Nanobody mutations against a Lachnoclostridium metal-dependent transcriptional regulator

The site on this regulator posed a mixed chemical problem. Its largely helical surface placed leucine, valine and aromatic side chains among glutamines and glutamates, so a nanobody had to cover nonpolar patches while leaving polar groups with water or a hydrogen-bonding partner. All structures and affinities here were computed, with no experimental measurement behind them.

Target sequence: MEDYLEAIYCLQLQTGQVHSIDVAEYLKVSKPSVSGAMKALREKKLVVKEEDGVLHLTEEGKKLAEAVYEKHVFFQRMFTKLGVDEQVAGRDACLVEHAVSDEVFEKLKEKYSHVLENEDQ

Starting nanobody: QVQLQESGGGLVQAGGSLRLSCAASGRNLFIIPMGWYRQAPGKERELVATINYFGYENYADSVRGRFTIARDNAKNTVYLQMNSLNPEDTAVYYCNARVFSGTTPESYAYWGQGTQVTVSS

The two are predicted to dock like this:
């Protein structure tokens, strides 16, 4: 469920309009799997599907998507700065982002965000 | 604020290759999809390729299979490898970074100054 919300968020940032086929390609999952997930997310009022098939995150869906996205970026940047190979960093970040509670993540940010800060200012 | 600096353009014979680079500096670089657009004389600027922070690539049909976009998150740099160039690829190539602004379709676009690619027959 979180992966689908993040995918819609990322695709909107990159391409603008998001359809179920775009989500399927992004996540490398079947169209029936996307259809089932979109139905569940609409029932939870996290996603809206327009008449033309364009998917939008609700306000609550965006909050959840942004939270998952933030975890994903944080861990991928951390692993990359530690010198981990980029493919391994991406793979492990995708796994860790779902395993870490919000409480633990907030503590990690407090202690270690300075490692990740961009100094191009 | 994001600043983009392009390099790698030039003159090449048909069938040849060039590699463009775009280095980004500023805040929040990890949330910005990046890419390349091009504008030939007398034509509108058109999408060539985009890539998000996690490596999801998108290509215009006219370049699919010949051009490859890549992103080095540690260096905040995006590359465009252009193979099998033909005279129709002649254009000014612009680096682009985009941020989607909330619930409206407005987006902030950051643009480089452009680099000329000229493919001679």
């Amino acid at each position: 469920m979180e992966d689908y919300l993040e995918a819609i968020y990322c695709l909107q940032l990159q391409t603008g309009q998001v359809h179920s086929i775009d989500v399927a390609e992004y996540l490398k999952v079947s169209k029936p799997s996307v259809s089932g997930a979109m139905k569940a997310l609409r029932e939870k009022k996290l996603v809206v599907k327009e008449e033309d098939g364009v998917l939008h995150l609700t306000e609550e869906g965006k909050k959840l998507a942004e939270a998952v996205y933030e975890k994903h970026v944080f861990f991928q940047r951390m692993f990359t700065k530690l010198g981990v190979d980029e493919q391994v960093a991406g793979r492990d970040a995708c796994l860790v982002e779902h395993a870490v509670s919000d409480e633990v993540f907030e503590k990690l940010k407090e202690k270690y965000s300075h490692v990740l800060e961009n100094e191009d200012q | 604020q994001v600043q983009l600096q392009e390099s790698g353009g030039g003159l090449v014979q048909a069938g040849g290759s060039l590699r463009l680079s775009c280095a980004a500096s500023g805040r929040n670089l990890f949330i910005i999809p990046m890419g390349w657009y091009r504008q030939a004389p007398g034509k509108e600027r058109e999408l060539v390729a985009t890539i998000n922070y996690f490596g999801y690539e998108n290509y215009a049909d006219s370049v699919r299979g010949r051009f490859t976009i890549a992103r080095d998150n540690a260096k905040n740099t995006v590359y465009l490898q252009m193979n099998s160039l033909n005279p129709e690829d002649t254009a000014v190539y612009y680096c682009n970074a985009r941020v989607f602004s909330g619930t409206t379709p407005e987006s902030y676009a950051y643009w480089g100054q452009g680099t000329q690619v000229t493919v001679s027959s």

Residues were numbered sequentially along each chain, not by an antibody scheme. Each variant was built on the best design so far, called the baseline.

1. The p.Asn28Ser/p.Asn58Val/p.Ala109Asp variant's predicted affinity rose above that of the starting design. In the binder's CDR2, Asn58 had only grazed target Gln14 and Thr15, whereas valine packed against Thr15, plausibly suiting its methyl group. Binder Arg98 also gained contact with target Leu13. Positions 28 and 109 had no lasting contacts before or after, although no mutation was isolated. All three were carried forward.

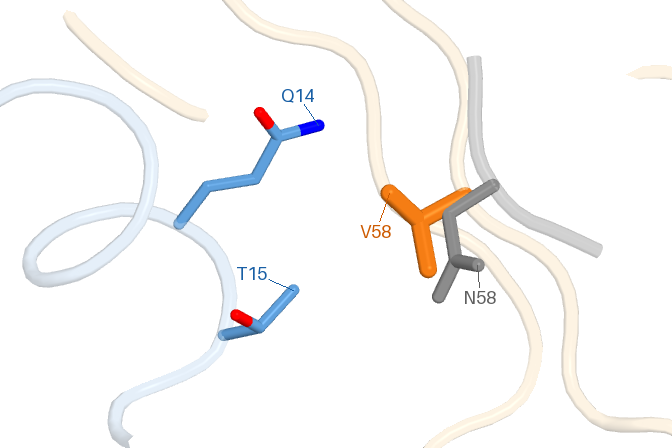
The p.Asn58Val site, with the old side chain in gray, the new one in orange, and target Gln14 and Thr15 in blue. Throughout, dashed lines are the polar contacts of just the one model drawn; the discussion ignores those that don't recur across predictions.

2. With p.Tyr56Arg/p.Pro105Thr on the binder, computed affinity decreased sharply relative to the baseline. Binder Tyr56 had rested on target Leu11 and Tyr26 and made a backbone hydrogen bond to Gln14, while Pro105 in CDR3 had made one to target Lys62. The variant could not be placed reliably. A flexible, charged arginine may have been a poor substitute for the ring, but either mutation could have contributed.

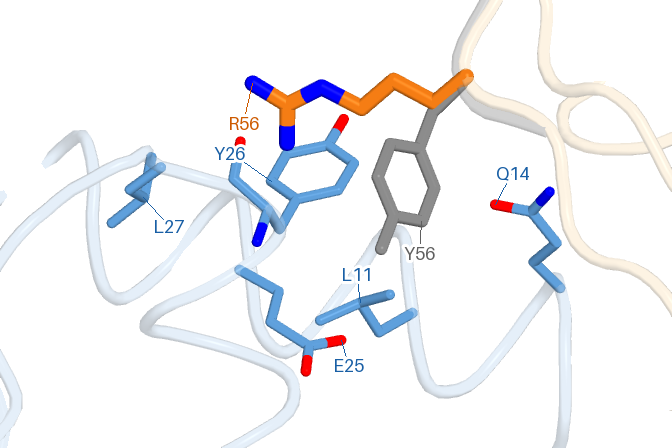
Mutation p.Tyr56Arg laid onto the earlier pose, near target Leu11, Gln14 and Tyr26.

3. Swapping in p.Ser28Asn/p.Phe54Gln/p.Thr104Lys was predicted to leave a much weaker binder. Phe54 in CDR2 had nestled among target Cys10, Tyr69, His72, Val73 and Gln76, and binder Thr104 had skimmed target Glu66. No dependable complex emerged. Since Asn28 merely restored a starting residue, suspicion fell on the polar glutamine in a partly nonpolar pocket, without clearing Lys104.

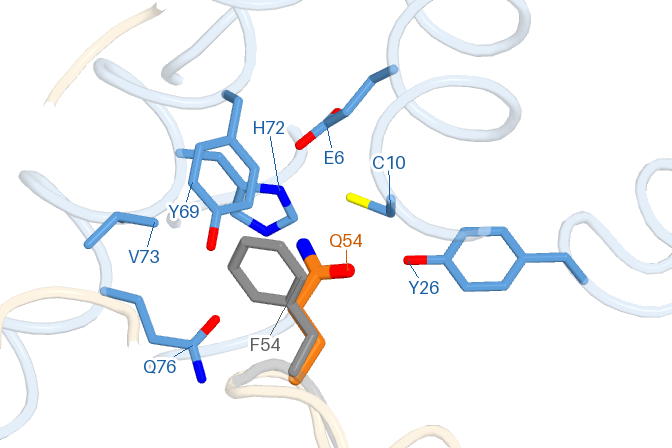
Mutation p.Phe54Gln on the earlier pose, among target Cys10, Tyr69, His72, Val73 and Gln76.

4. The p.Leu29Glu/p.Tyr53Ala/p.Tyr56Asn variant's modelled affinity sank below the baseline. Binder Glu29 brought a negative charge close to target Glu117. Ala53 gave up the tyrosine's packing against target Val73, Gln76 and Arg77, making only a backbone hydrogen bond to Gln76. Asn56 hydrogen-bonded to target Gln14 and still touched Tyr26, but lost Leu11. Repulsion and lost packing apparently outweighed the new hydrogen bonds, including one from binder Asn73 to target Glu86.

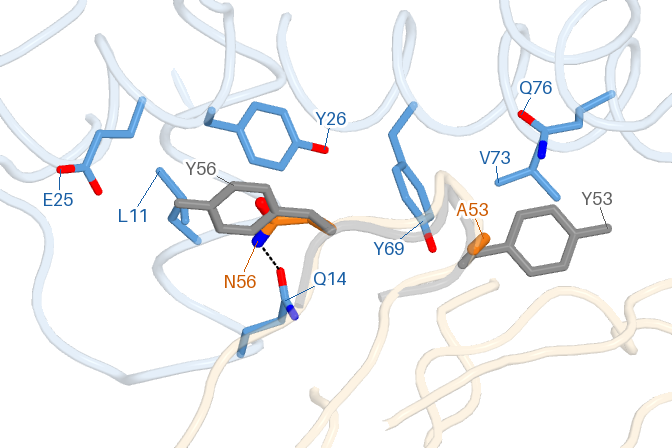
Mutations p.Tyr56Asn/p.Tyr53Ala with target Leu11, Gln14, Tyr26, Val73 and Gln76.

5. With p.Ile32Tyr/p.Pro33Val in CDR1, predicted affinity fell far below the baseline. Binder Ile32 had lightly touched target Tyr69, and Pro33 had sat against target Leu13 and Gln14. The variant had no trustworthy pose. The bulky tyrosine might have crowded the interface, though its effect could not be separated from the valine's.

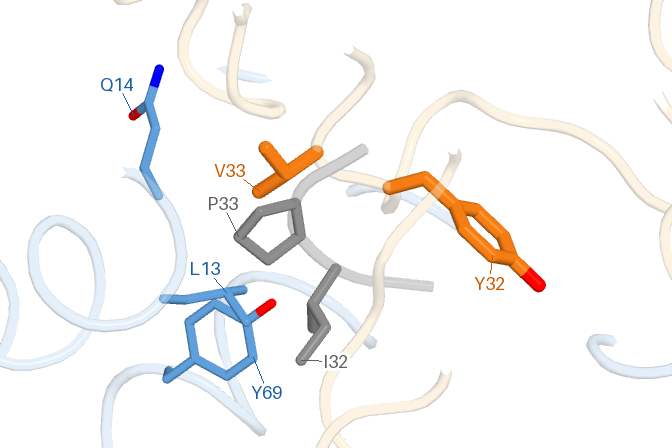
Mutations p.Pro33Val/p.Ile32Tyr beside target Leu13, Gln14 and Tyr69.

6. Introducing p.Arg27Lys/p.Phe54Leu was expected to leave an about equally good binder, and the baseline was kept. Lys27 lost the arginine's faint contacts with target Glu119 and Gln121. Leu54 left the phenylalanine's contacts behind and only brushed target Tyr26 and Cys94. As the pose shifted, binder Tyr53 lost target Val73, but Phe30 gained target Tyr69 and Gln76, and Ile32 gained target Leu13. This CDR1 packing may have compensated.

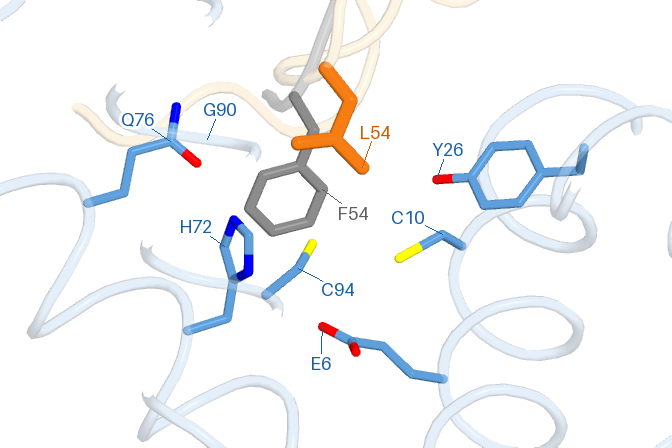
Mutation p.Phe54Leu with target Cys10, Tyr26, His72, Gln76 and Cys94.

7. The p.Arg27Leu/p.Pro33Tyr/p.Thr50Asp variant's computed affinity dropped far below the baseline. Binder Pro33 and Thr50 had both packed against target Gln14, with Thr50 also hydrogen-bonding to it, while Arg27 was peripheral. A large ring and a carboxylate may have been too much to accommodate around that glutamine, but no reliable structure was available to show it.

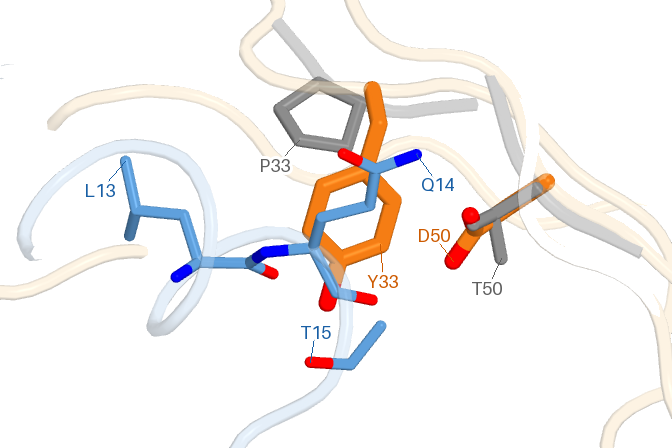
Mutations p.Pro33Tyr/p.Thr50Asp on the earlier pose, beside target Leu13, Gln14 and Thr15.

8. With p.Tyr56Asn/p.Arg98Asn on the binder, modelled affinity decreased greatly, and the pose became uncertain. The mutations removed both the ring lying on target Leu11 and Tyr26 and the long CDR3 side chain lying on target Leu13. Asn56 had allowed a defined complex in variant 4, so shortening residue 98 plausibly added to the damage.

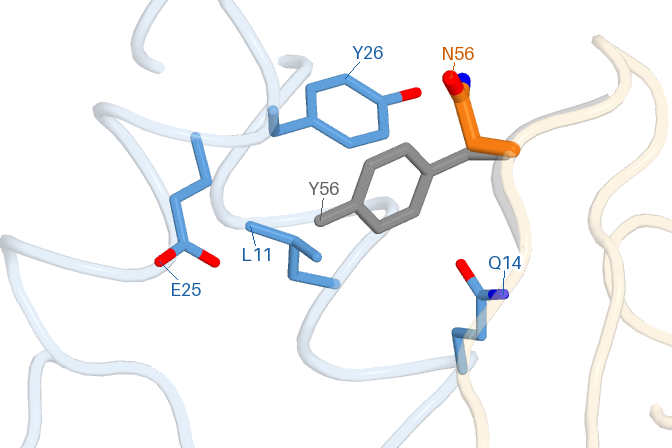
Mutation p.Tyr56Asn on the earlier pose, with target Leu11, Gln14, Glu25 and Tyr26.

9. Swapping in p.Phe30Ile/p.Asn52Pro/p.Phe100Trp was predicted to weaken binding severely. Binder Phe30 had contacted target Val73, Asn52 had hydrogen-bonded to target Gln14 and Tyr26, and Phe100 had lain against target Tyr9, Lys62 and Glu66. Proline lacks the amide needed for those bonds and could have distorted CDR2. With two aromatic residues also altered and no settled pose, the cause remained open.

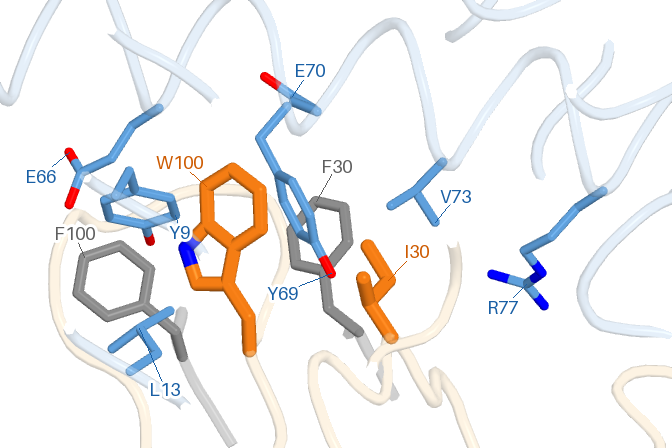
Mutations p.Phe100Trp/p.Phe30Ile with target Tyr9, Glu66, Tyr69, Val73 and Arg77.

10. The p.Arg27Lys/p.Arg98Phe/p.Phe100Leu variant's predicted affinity sank far beneath the baseline, with no convincing placement on the target. Lys27 had been tolerated in variant 6, which pointed toward the CDR3 pair. A rigid ring at binder position 98 may have fitted poorly beside target Leu13, and Leu100 may have covered less of the surface around target Tyr9.

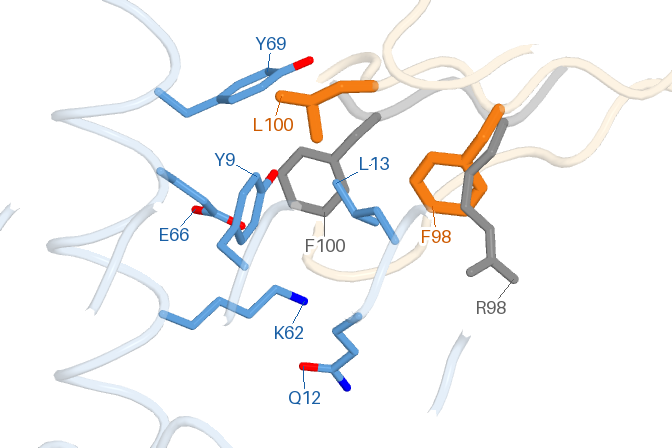
Mutations p.Phe100Leu/p.Arg98Phe on the earlier pose, near target Tyr9, Leu13, Lys62 and Glu66.

11. With p.Gly26Leu/p.Ser28Asp/p.Pro33Arg in CDR1, computed affinity decreased steeply. Binder Gly26 had scarcely reached target Asp120, and Ser28 had no stable partner, whereas Pro33 lay directly on target Leu13 and Gln14. Forcing a long, charged arginine into that space seemed the likeliest problem, although the new contacts could not be resolved.

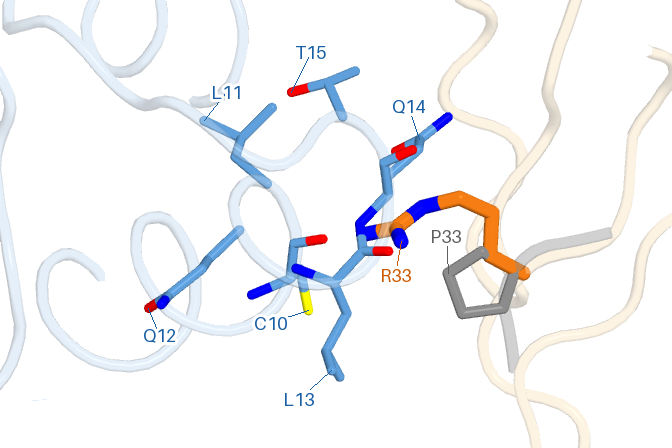
Mutation p.Pro33Arg on the earlier pose, against target residues Cys10 through Thr15.

12. Introducing p.Asn52Gly/p.Phe54His/p.Phe100Trp was expected to leave a far weaker binder. Glycine removed the amide that bonded to target Gln14 and Tyr26, histidine made binder position 54 more polar, and tryptophan enlarged position 100. No credible pose resulted. As in variant 9, the loss of Asn52 came together with Trp100, so neither could be blamed alone.

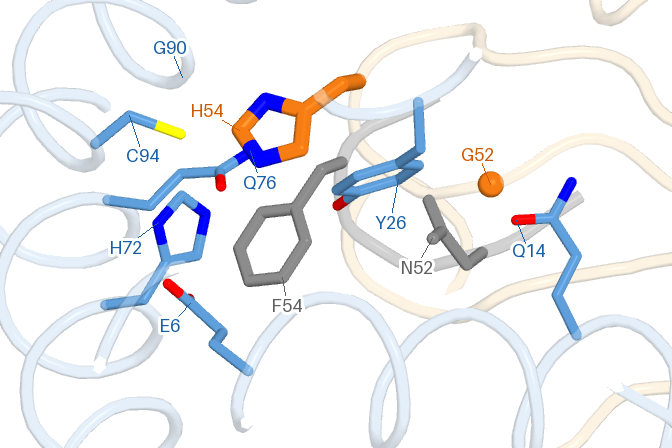
Mutations p.Phe54His/p.Asn52Gly with target Gln14, Tyr26, His72 and Gln76.

13. The p.Arg27Leu/p.Glu57Ser/p.Arg98Val variant's modelled affinity fell below the baseline. Binder Leu27 packed against target Asp120, and Phe100 gained target Tyr69, while Ser57 stayed as marginal to target Gln14 as the glutamate had been. Val98, however, hardly reached target Leu13. The loss of arginine's reach or charge may have outweighed the added contacts.

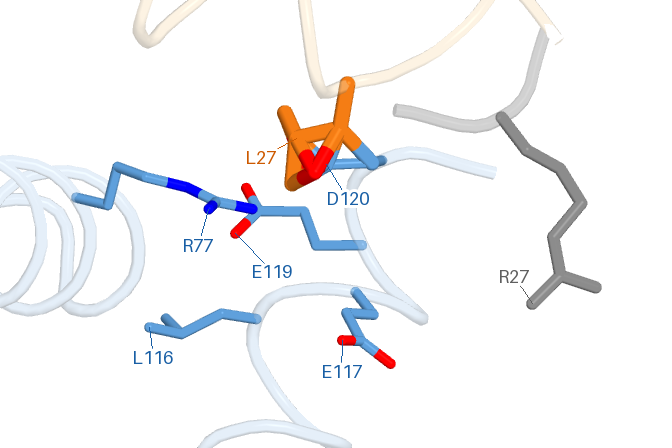
Mutation p.Arg27Leu, with the old binder laid onto the new pose, near target Glu117, Glu119 and Asp120.

14. With p.Pro33Ile/p.Gly102Leu/p.Ser107Ile on the binder, predicted affinity increased, and this variant became the baseline. Gly102 in CDR3 had lacked a stable contact, but leucine packed against target Val73, Phe74, Arg77 and Leu116 and made a backbone hydrogen bond to Glu117. Binder Ile107 turned a glancing contact with target Leu13 into packing, and Ile33 retained target Leu13 and Gln14. The pose shifted, bringing binder Phe30 to target Gln76 and binder Asn73 to target Glu86, at the cost of some CDR2 packing. Greater nonpolar burial was a plausible reason for the gain, though no mutation was tested alone.

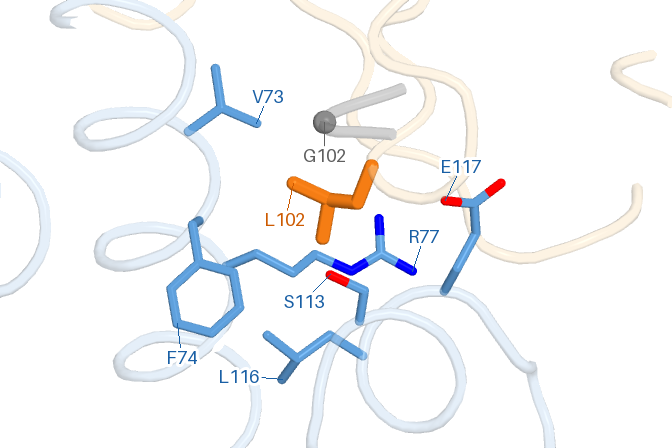
Mutation p.Gly102Leu, with the old binder laid onto the new pose, among target Val73, Phe74, Arg77, Leu116 and Glu117.

15. Swapping in p.Tyr53Leu/p.Arg98Lys was predicted to give a stronger binder, and both mutations were kept. Binder Tyr53 had by then rested on target Gln76, whereas leucine met Val73, an aliphatic partner that may have suited it. Lys98 kept the positive charge but lost arginine's hydrogen bond to the backbone of target Leu13, which it now only grazed. Binder Arg27 gained a backbone-to-backbone bond with target Glu119, while binder Phe30, Phe100 and Leu102 lost target Gln76, Glu70 and Val73, respectively. These mixed changes did not fully explain the gain.

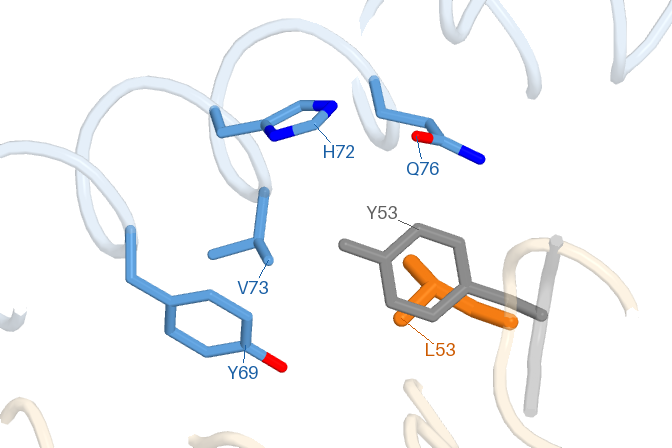
Mutation p.Tyr53Leu with target Tyr69, His72, Val73 and Gln76.

16. The p.Leu29Ile/p.Phe100Leu variant's computed affinity sank below the baseline. Binder residue 29 exchanged target Glu119 for packing against Arg77, Leu116 and Glu117, plus a backbone hydrogen bond to Arg77. Leu100 kept target Val73 but lost Tyr69. Although binder Ile32 and Phe54 gained packing, hydrogen bonds from binder Arg27 to target Glu119 and from binder Ser101 to target Glu117 disappeared. Those bonds and the aromatic contact may have mattered more than what replaced them.

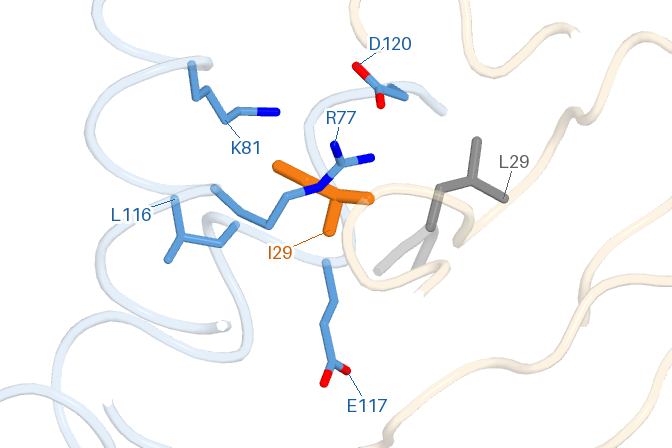
Mutation p.Leu29Ile, with the old binder laid onto the new pose, near target Arg77, Leu116 and Glu117.

Variant 15 was the best overall, combining the mutations of variants 1, 14 and 15. Its predicted binding was far better than the starting nanobody's, and its interface was modelled with confidence.

Final nanobody: QVQLQESGGGLVQAGGSLRLSCAASGRSLFIIIMGWYRQAPGKERELVATINLFGYEVYADSVRGRFTIARDNAKNTVYLQMNSLNPEDTAVYYCNAKVFSLTTPEIYDYWGQGTQVTVSS

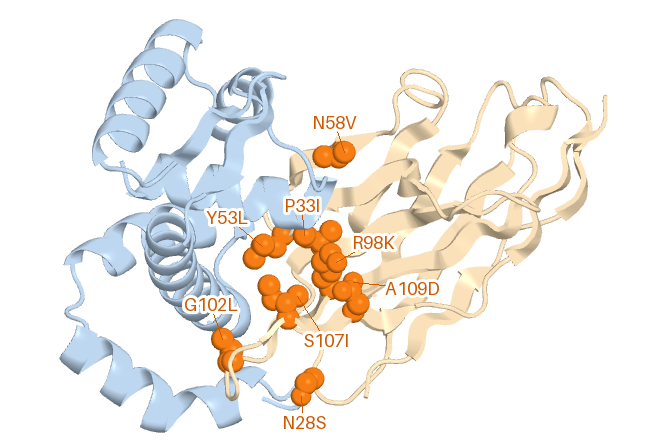
The whole final complex, with the target pale blue, the binder pale orange, and side chains differing from the start as orange spheres.

The predictions favored nonpolar packing arranged around two polar anchors on the target, Gln14 and Glu117. Binder Thr50, Asn52 and the Tyr56 backbone hydrogen-bonded to Gln14, while the Tyr56 ring covered target Leu11 and Tyr26. Aliphatic side chains at binder positions 33, 58 and 107 covered target Leu13 through Thr15. In CDR3, Ser101 and Thr103 bonded to Glu117, flanking a leucine that reached target Phe74 and Leu116. Between the anchors, binder Phe30, Ile32, Leu53, Phe54 and Phe100 lined the target helix from Tyr69 to Arg77.

The predictions also favored keeping phenylalanine at binder position 100, a long, positive side chain at 98, and a nonpolar one at 54. They disfavored variants that replaced Asn52 or Tyr56, placed acids at 29 or 50, or put tyrosine at 32 or 33 or arginine at 33. Because every variant carried several mutations, each of these preferences remained an inference from combinations.